# Shaping an antibody interface against a methyltransferase

The target is a methyltransferase type 11 domain-containing protein from Ignavibacteria.

Target sequence: MKIIIGAGRTKYKGWFNTDKRILNVTDEKHFQRLFGKRKIDFILAEHVLEHLTIDQINMMIKNLEKYSNENLNIRIAVPDGNNSDNNYINMVKPGGTGDGSSDHKNLFTYKSLNKIFLKHRFRPTLVEYWDETGIFHSSYNDDEKGNILRSSVNDPRNKEDKLFYTSLIVDYHK

Starting antibody Fv, numbered sequentially along each chain: VH: QVQLKQSDAELVKPGASVKISCKASGYTFNKIIAHWVKQKPEQGLDWIGYINTRSDKIKYNEKFKDKVTLTADKSSSTASMHLNSLTSEDSAVYFCKRNPQINMYWGQGTTLTVSS VL: DILMTQSHKFMSTSVGDRVSITCKASQDILQLLAWYQQKPGRSPKVLIYSASKRVTGVPDRFTGSGSGTDFTLTISNVQSEDLTDYFCQQMYEVPITFGVGTKLELK

The two are predicted to dock like this:
């Protein structure tokens, strides 16, 4: 199965859309009800994890592990704390000026996000990120692991000569 | 098409200061990060730091924090590195480089010789 | 600081051979590694970034592989112009660090 967590209005062919009412990622009973003996192959969470506490993310990963195949891929997109644009950081930081930022709990970097998943023995593959020298990197294309609307190539705010919005995009796998 | 031109070789005395410049051409300067690298003969490369002309952020390798000051002048599209209190250990080739995306461009290098 | 180790300071080869240059990081750096070529008196030239991606204009005979701590630059069908120095560089964290280099020379 291919699952979108916190889908909102997002729909992709072959993906099962969920929101908090259908799938609370911290509630194992929701996983048991929806999946039972079925195994999850792909998880897509675009701009969800920054709204969760670290404890809630740990509970989510444990639940995902329990109801998934060995080849599970978890694609995460969140605001990138290494983005070198101060206007961007002020928009996306906890309590920032951007839409939904009043509810943000964390501003992740690949180091801080990876640290959480590594505790559960998930290895990261960086797909789109700012490095610690302020250089932007992307290998992102729309693919079978899930499309990201707020990616460098898909976000309509981005222009040919300037990146106005980027996500940290990481694939987590065993 | 993108070019980084560095200032000419310098011969200076111990205790002096020097400025090494790096002028970018072929795109808008305010969209670049200028990195600086030191290379001594038969030794590896040492990363000195960067200056981000978009955010005005500067980061130094702790090894060079008291030796080096990085500046940028957007009007001339020039990044500069100031080295103070020169000693023979500062004799090296100094490179500027820029990584706007996957294309990594290096200047031609500036040879600094510190000799009494 | 992340130590980048190239185990061979020198490697001997012949034109037309296949040679592999290795680089080991002191900790997991994912795929955040670049390979450089440097000719005497010249600035370094990037060959490979993100461990395995060739920069535009770099010949197909250069391939990068590896992730985590162990990385390899492979040169197939070595040409005379390839007989020079090669460095690895980690891009995982500041301070940025380099391997000391491997000089590829004629056997």
């Amino acid at each position: 199965m291919k699952i979108i967590i916190g889908a909102g209005r997002t729909k992709y062919k072959g993906w099962f859309n969920t929101d908090k009412r259908i799938l609370n990622v911290t509630d194992e009973k929701h996983f048991q009800r929806l999946f039972g003996k079925r195994k999850i192959d792909f998880i897509l969470a675009e701009h969800v994890l920054e709204h969760l506490t670290i404890d809630q993310i740990n509970m989510m990963i444990k639940n995902l592990e329990k109801y998934s195949n060995e080849n599970l891929n978890i694609r995460i997109a969140v605001p990138d704390g290494n983005n070198s644009d101060n206007n961007y950081i002020n928009m996306v930081k906890p309590g920032g000026t951007g839409d939904g930022s009043s509810d943000h709990k964390n501003l992740f970097t690949y180091k801080s996000l990876n640290k959480i998943f590594l505790k559960h023995r998930f290895r990261p593959t960086l797909v789109e990120y700012w490095d610690e020298t302020g250089i932007f990197h992307s290998s992102y294309n729309d693919d079978e692991k899930g499309n990201i609307l707020r990616s460098s190539v898909n976000d309509p705010r981005n222009k040919e000569d300037k990146l106005f919005y980027t996500s940290l995009i990481v694939d987590y796998h065993k | 098409q993108v070019q980084l031109k560095q200032s000419d070789a310098e011969l200076v005395k111990p205790g002096a200061s020097v400025k090494i410049s790096c002028k970018a051409s072929g795109y808008t300067f305010n969209k670049i990060i200028a990195h600086w690298v030191k290379q001594k003969p038969e030794q590896g490369l040492d990363w000195i730091g960067y200056i981000n002309t978009r955010s005005d952020k500067i980061k130094y390798n702790e090894k060079f924090k008291d030796k080096v000051t990085l500046t940028a002048d957007k009007s001339s599209s020039t990044a500069s590195m100031h080295l103070n209190s020169l000693t023979s250990e500062d004799s090296a080739v100094y490179f500027c480089k820029r990584n706007p995306q996957i294309n990594m461009y290096w200047g031609q290098g500036t040879t600094l010789t510190v000799s009494s | 600081d992340i130590l980048m180790t190239q185990s061979h300071k020198f490697m001997s080869t012949s034109v037309g051979d296949r040679v592999s240059i290795t680089c080991k990081a002191s900790q997991d750096i994912l795929q955040l590694l670049a390979w450089y070529q440097q000719k005497p008196g010249r600035s370094p030239k990037v060959l490979i970034y993100s461990a395995s991606k060739r920069v535009t204009g770099v010949p197909d005979r250069f391939t990068g592989s590896g992730s985590g701590t162990d990385f390899t630059l492979t040169i197939s069908n070595v040409q005379s112009e390839d007989l020079t120095d090669y460095f690895c560089q980690q891009m995982y964290e500041v301070p940025i660090t380099f391997g000391v280099g491997t000089k590829l020379e004629l056997k």

All structures and binding outcomes here are computational predictions, and none has been measured.

## The VH loops and their VL partners

Problem: VH Y50 rests against target T133, VH N99 against target I135, and VL V94 against target E132, where it also makes a backbone hydrogen bond. Does VH Y50->N/VH N99->I/VL V94->Y give the target a stronger partner than the starting parent sequence?

Solution: No, a far weaker one is predicted. The mutant cannot be placed reliably on the target, so no single change can be blamed.

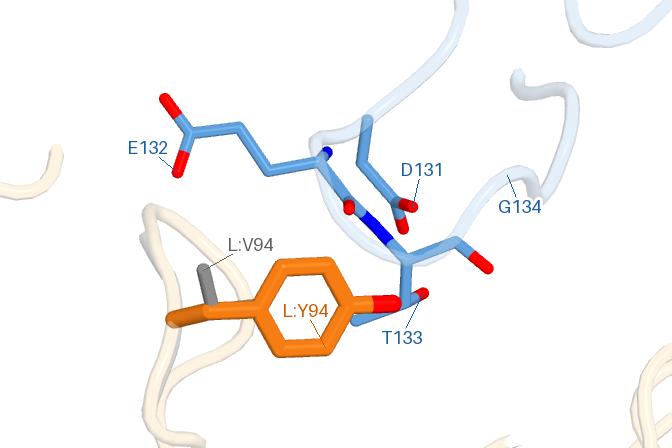
VL V94->Y is overlaid on the parent's pose beside target D131, E132, T133 and G134, with the old side chain gray, the new orange and the target blue. Throughout, dashed lines are the polar contacts of just the one model drawn; the discussion ignores those that don't recur across predictions.

Problem: VH F29 has no steady contact, and VH R54 grazes target S84. How does VH F29->L/VH R54->D affect binding strength?

Solution: Predicted strength increases, and this mutant becomes the parent sequence. The contacts do not explain why: VH L29 gains none, VH D54 sits near the likewise negative target D85, and VH I33 loosens against target G134.

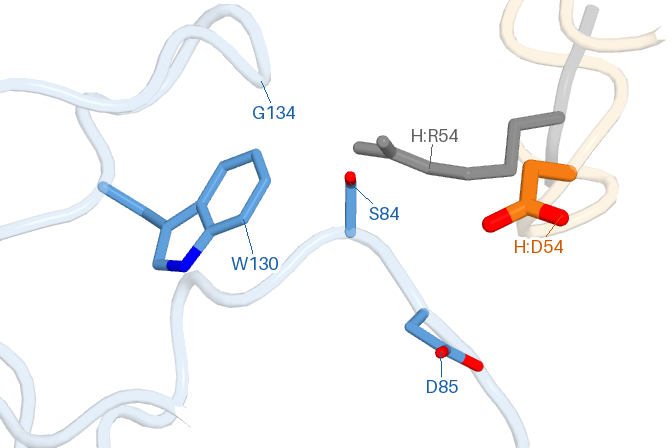
VH R54->D is shown with target S84, D85, W130 and G134.

Problem: VH I33 lightly touches target S84, T133 and G134, while VL Q31 brushes target L126. Does VH I33->Y/VL Q31->G bind more tightly than the parent sequence?

Solution: No, far less tightly in the prediction. The tyrosine presses against all three neighbors, but VL G31 has no steady contact and VL L32 loses its packing against target L126. Added bulk on one side may unsettle the other.

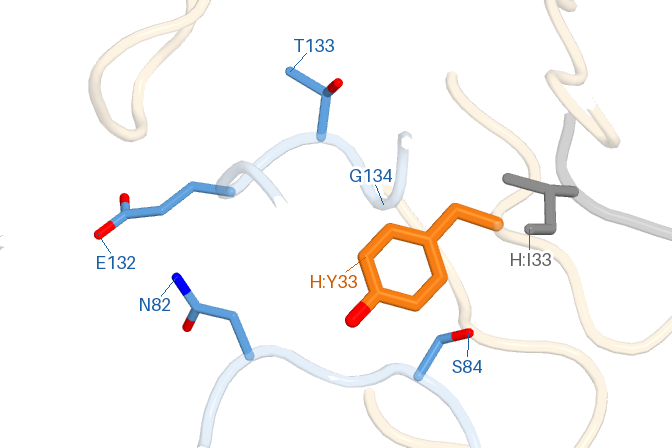
VH I33->Y is shown with target S84, T133 and G134.

Problem: VH S55 hydrogen-bonds to target S84 and N86. VL Y92 lies against target Y110 and K111, bonding to the former through its backbone. Is VH S55->D/VL Y92->L a stronger binder?

Solution: No, it is computed to be weaker. VH D55 merely rests on target N86, and VL L92 keeps only the backbone bond. Either the lost hydrogen bonds or the missing aromatic surface could be responsible.

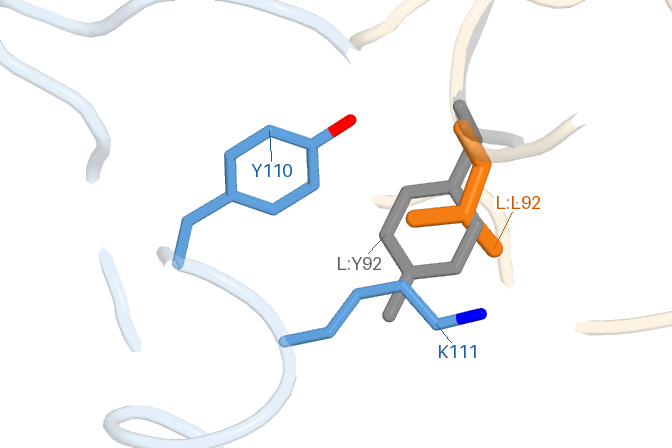
VL Y92->L is shown with target Y110 and K111.

## The first VL loop and the target's strands

Problem: VL L30 sits against target P124 and L126, and VL L32 against target L126 and Y129. Does VL L30->V/VL L32->Y give the target a stronger partner?

Solution: No, the prediction is far weaker, with no dependable bound arrangement. Shortening one leucine while enlarging the other may spoil the fit to this hydrophobic patch.

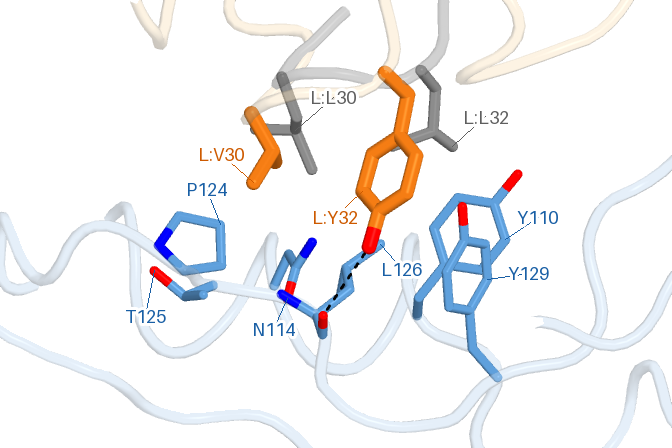
VL L30->V/VL L32->Y is shown with target P124, L126 and Y129.

Problem: VL Q31 brushes target L126, VL L32 meets target L126 and Y129, and VL V94 holds target E132 through packing and a backbone bond. What does VL Q31->G/VL L32->V/VL V94->L do to binding strength?

Solution: Computed strength increases, and all three changes carry forward. The antibody shifts: VL V32 meets target Y129 and D131, VL G31 grazes target Y129, and VL L94 keeps the packing without the bond. VH I33 and VH N52 engage target S84, and VH D54 bonds to the backbone of target N86. Smaller side chains in the first VL loop may let both chains settle better.

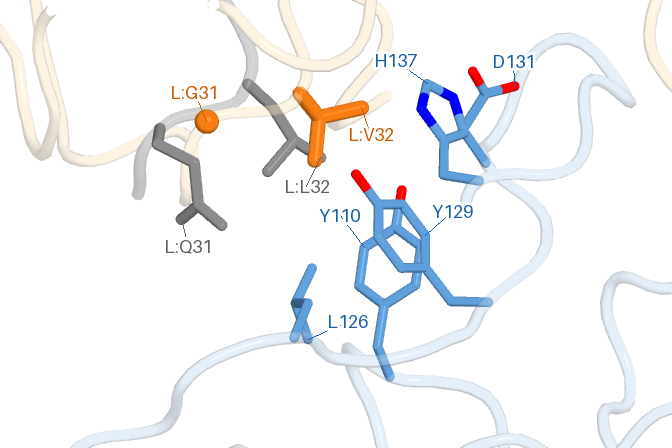
VL Q31->G/VL L32->V is shown with target L126, Y129 and D131.

## The third loops and neighboring contacts

Problem: Neither VH P100 nor VH N103 steadily contacts the target. Does VH P100->A/VH N103->K bind more tightly?

Solution: Yes, tighter binding is predicted, making this the parent sequence. Both new residues only skim target I135, but VH N99 gains a hydrogen bond to target T133. Removing the rigid proline may help the loop position that asparagine, though the two changes are not tested separately.

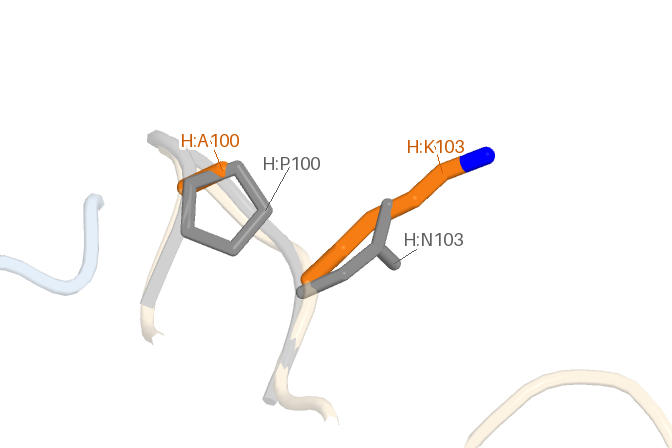
VH P100->A/VH N103->K is shown with no target residue close enough to draw.

Problem: VH I102 leans on target F136, and VL E93 forms a salt bridge with target K111. Is VH I102->P/VL E93->V a stronger binder?

Solution: No, it is modelled as far weaker. VH P102 loses steady contact, and VL V93 only brushes target E132. Although VH Q101 gains packing against target F136, VH N52 and VH N99 each lose a hydrogen bond. The broken charge pair and a proline-distorted loop are both plausible causes.

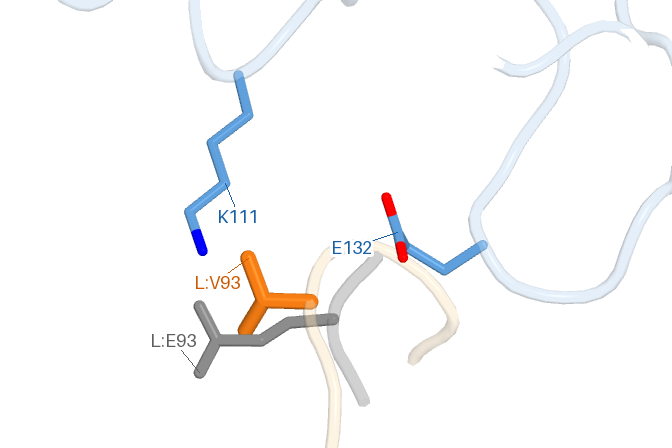
VL E93->V is shown with target K111 and E132.

Problem: VH Q101 nestles against target W130 and L163 and bonds to the backbones of target F136 and L163. VL M91 contacts target D131 and T133 and shares a backbone bond with target E132. Does VH Q101->L/VL M91->N make a stronger partner?

Solution: No, a weaker one is expected. Both positions keep their packing, but the bonds to target L163 and E132 disappear, as do a VH N99 bond and VH I102's packing. Leucine cannot replace glutamine's hydrogen-bonding amide, which probably contributes.

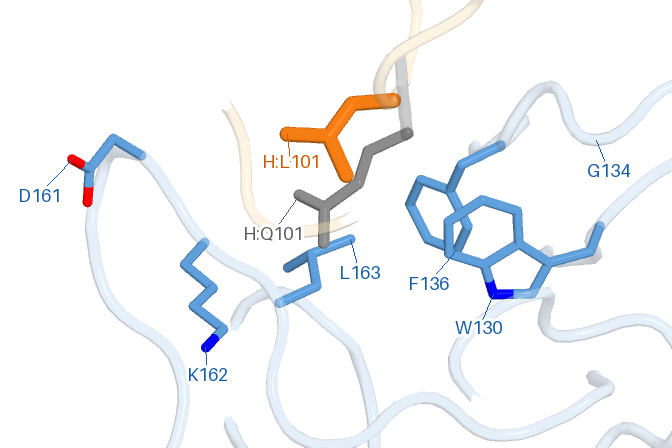
VH Q101->L is shown with target W130, F136 and L163.

Problem: VL S50 hydrogen-bonds to target H137, and VL E93 pairs with target K111. How does VL S50->Y/VL E93->N affect binding strength?

Solution: Predicted strength decreases sharply, and no trustworthy placement emerges. Neutral asparagine cannot form a salt bridge, and tyrosine may be too large for the serine's site.

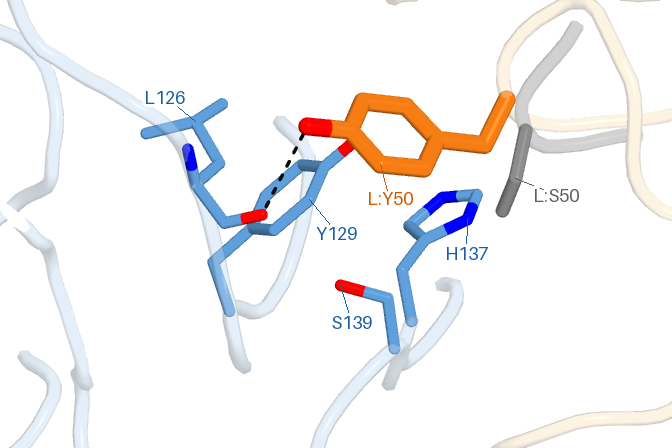
VL S50->Y is shown with target L126, Y129, H137 and S139.

Problem: VH K103 skims target I135, VL K53 bonds to the backbone of target S138, and VL L94 rests on target E132. Does VH K103->L/VL K53->H/VL L94->N bind more tightly?

Solution: No, less tightly, as modelled. VH L103 still skims target I135, VL H53 only grazes target S138, and VL N94 hydrogen-bonds to target E132. That new bond apparently fails to offset the lost contacts or the removal of two positive charges.

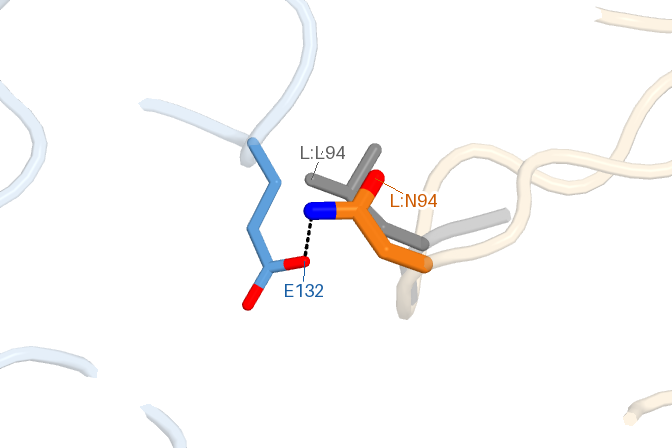
VL L94->N is shown with target E132.

## The flanks around target S84 and L126

Problem: VH K31 forms a salt bridge with target D85. VH N99 bonds to the backbone and side chain of target T133 and lies against target I135. Is VH K31->N/VH N99->D a stronger binder?

Solution: No, it is predicted to be far weaker. VH N31 loses steady contact, VH D99 only brushes target I135, and contacts with target S84 and N86 loosen. VL L94 gains a backbone bond, but the loss of two polar anchors likely dominates.

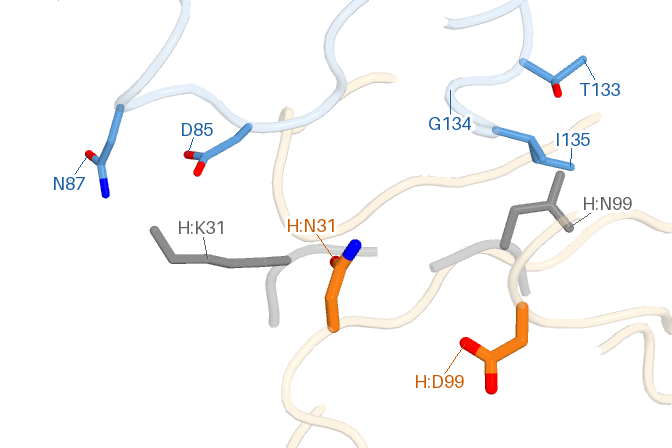
VH K31->N/VH N99->D is shown with target D85, T133 and I135.

Problem: VH I33 contacts target S84, VH D54 bonds to the backbone of target N86 near target D85, and VH A100 skims target I135. Does VH I33->W/VH D54->T/VH A100->T give the target a stronger partner?

Solution: No, a weaker one is computed. VH W33 adds packing and a hydrogen bond around target T133, VH T54 removes the like-charge pairing, and VH T100 makes only glancing contacts. However, VH N99 loses a bond to target T133, suggesting that bulkier neighbors displace it.

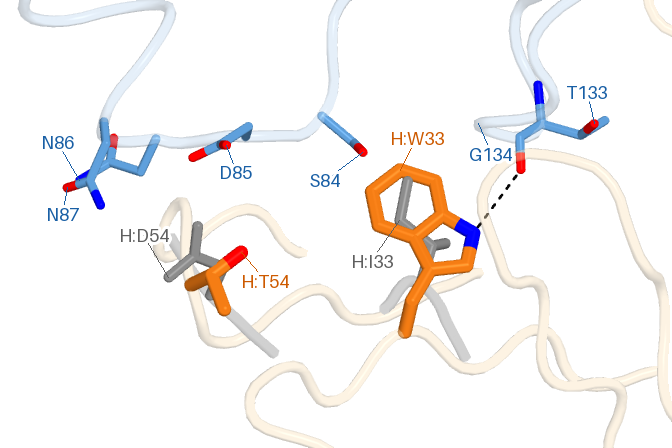
VH I33->W/VH D54->T is shown with target S84, D85, N86 and T133.

Problem: VH N52 bonds to the backbone of target S84, and VL S50 to target H137. What does VH N52->F/VL S50->Y do to binding strength?

Solution: Modelled strength falls steeply. VH F52 rests on target S84, while VL Y50 meets target L126 and Y129, bonding to the former's backbone. Both original bonds vanish, along with VH contacts to target N86. These sites seem to suit small polar residues better than rings.

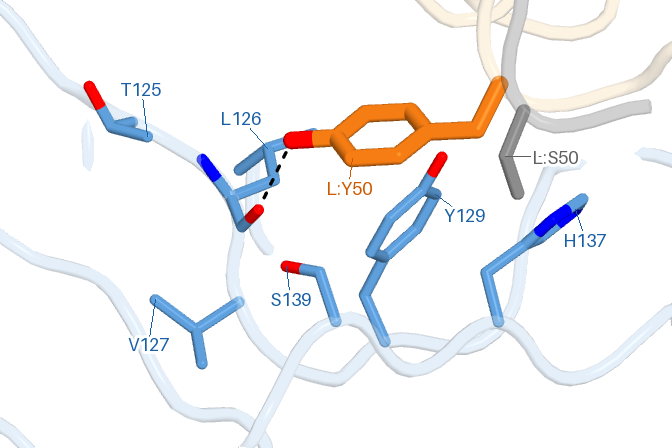
VL S50->Y is shown with target L126, Y129 and H137.

Problem: VH Y50 now grazes target E132, and VL L30 lies against target P124 and L126. Does VH Y50->F/VL L30->Q bind more tightly?

Solution: No, looser binding is predicted. Both positions keep the same contacts, which leaves the result unexplained. Polar glutamine may suit the hydrophobic patch less well, or the tyrosine hydroxyl may matter.

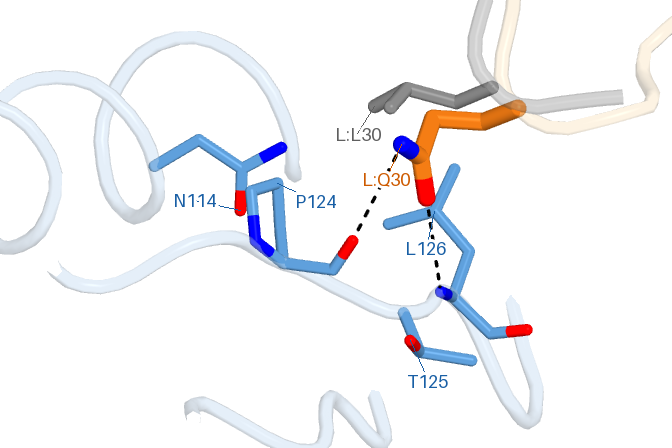
VL L30->Q is shown with target N114, P124, T125 and L126.

## The whole interface

The best design carries VH F29->L/R54->D/P100->A/N103->K and VL Q31->G/L32->V/V94->L. It is predicted to bind far better than the start, with a confidently modelled interface.

Final sequence: VH: QVQLKQSDAELVKPGASVKISCKASGYTLNKIIAHWVKQKPEQGLDWIGYINTDSDKIKYNEKFKDKVTLTADKSSSTASMHLNSLTSEDSAVYFCKRNAQIKMYWGQGTTLTVSS VL: DILMTQSHKFMSTSVGDRVSITCKASQDILGVLAWYQQKPGRSPKVLIYSASKRVTGVPDRFTGSGSGTDFTLTISNVQSEDLTDYFCQQMYELPITFGVGTKLELK

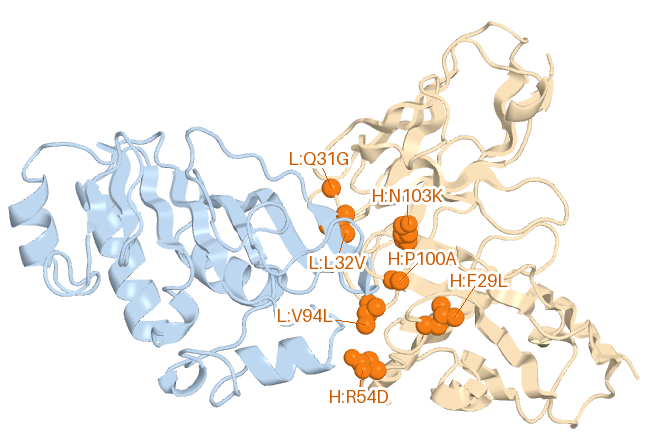
The final complex shows the target in pale blue and the binder in pale orange, with changed side chains as orange spheres.

The predictions favor well-placed hydrogen bonds along target residues 130 to 138: amides at VH 99 and VH 101, serine at VL 50 and lysine at VL 53. Nonpolar side chains at VH 102, VL 91 and VL 94 supply packing alongside them.

On the flanks, they favor a positive VH 31 facing target D85, a negative VL 93 facing target K111, and small polar residues at VH 52 and VH 55 near target S84 and N86. Leucine at VL 30, compact residues at VL 31 and VL 32, and an aromatic VL 92 complete the fit. Because every mutant combines changes, these individual preferences remain inferences.

The predictions disfavor large rings at VH 33, VH 52, VL 32 and VL 50, removing either salt bridge, and gaining contact area at the expense of VH N99's hold on target T133.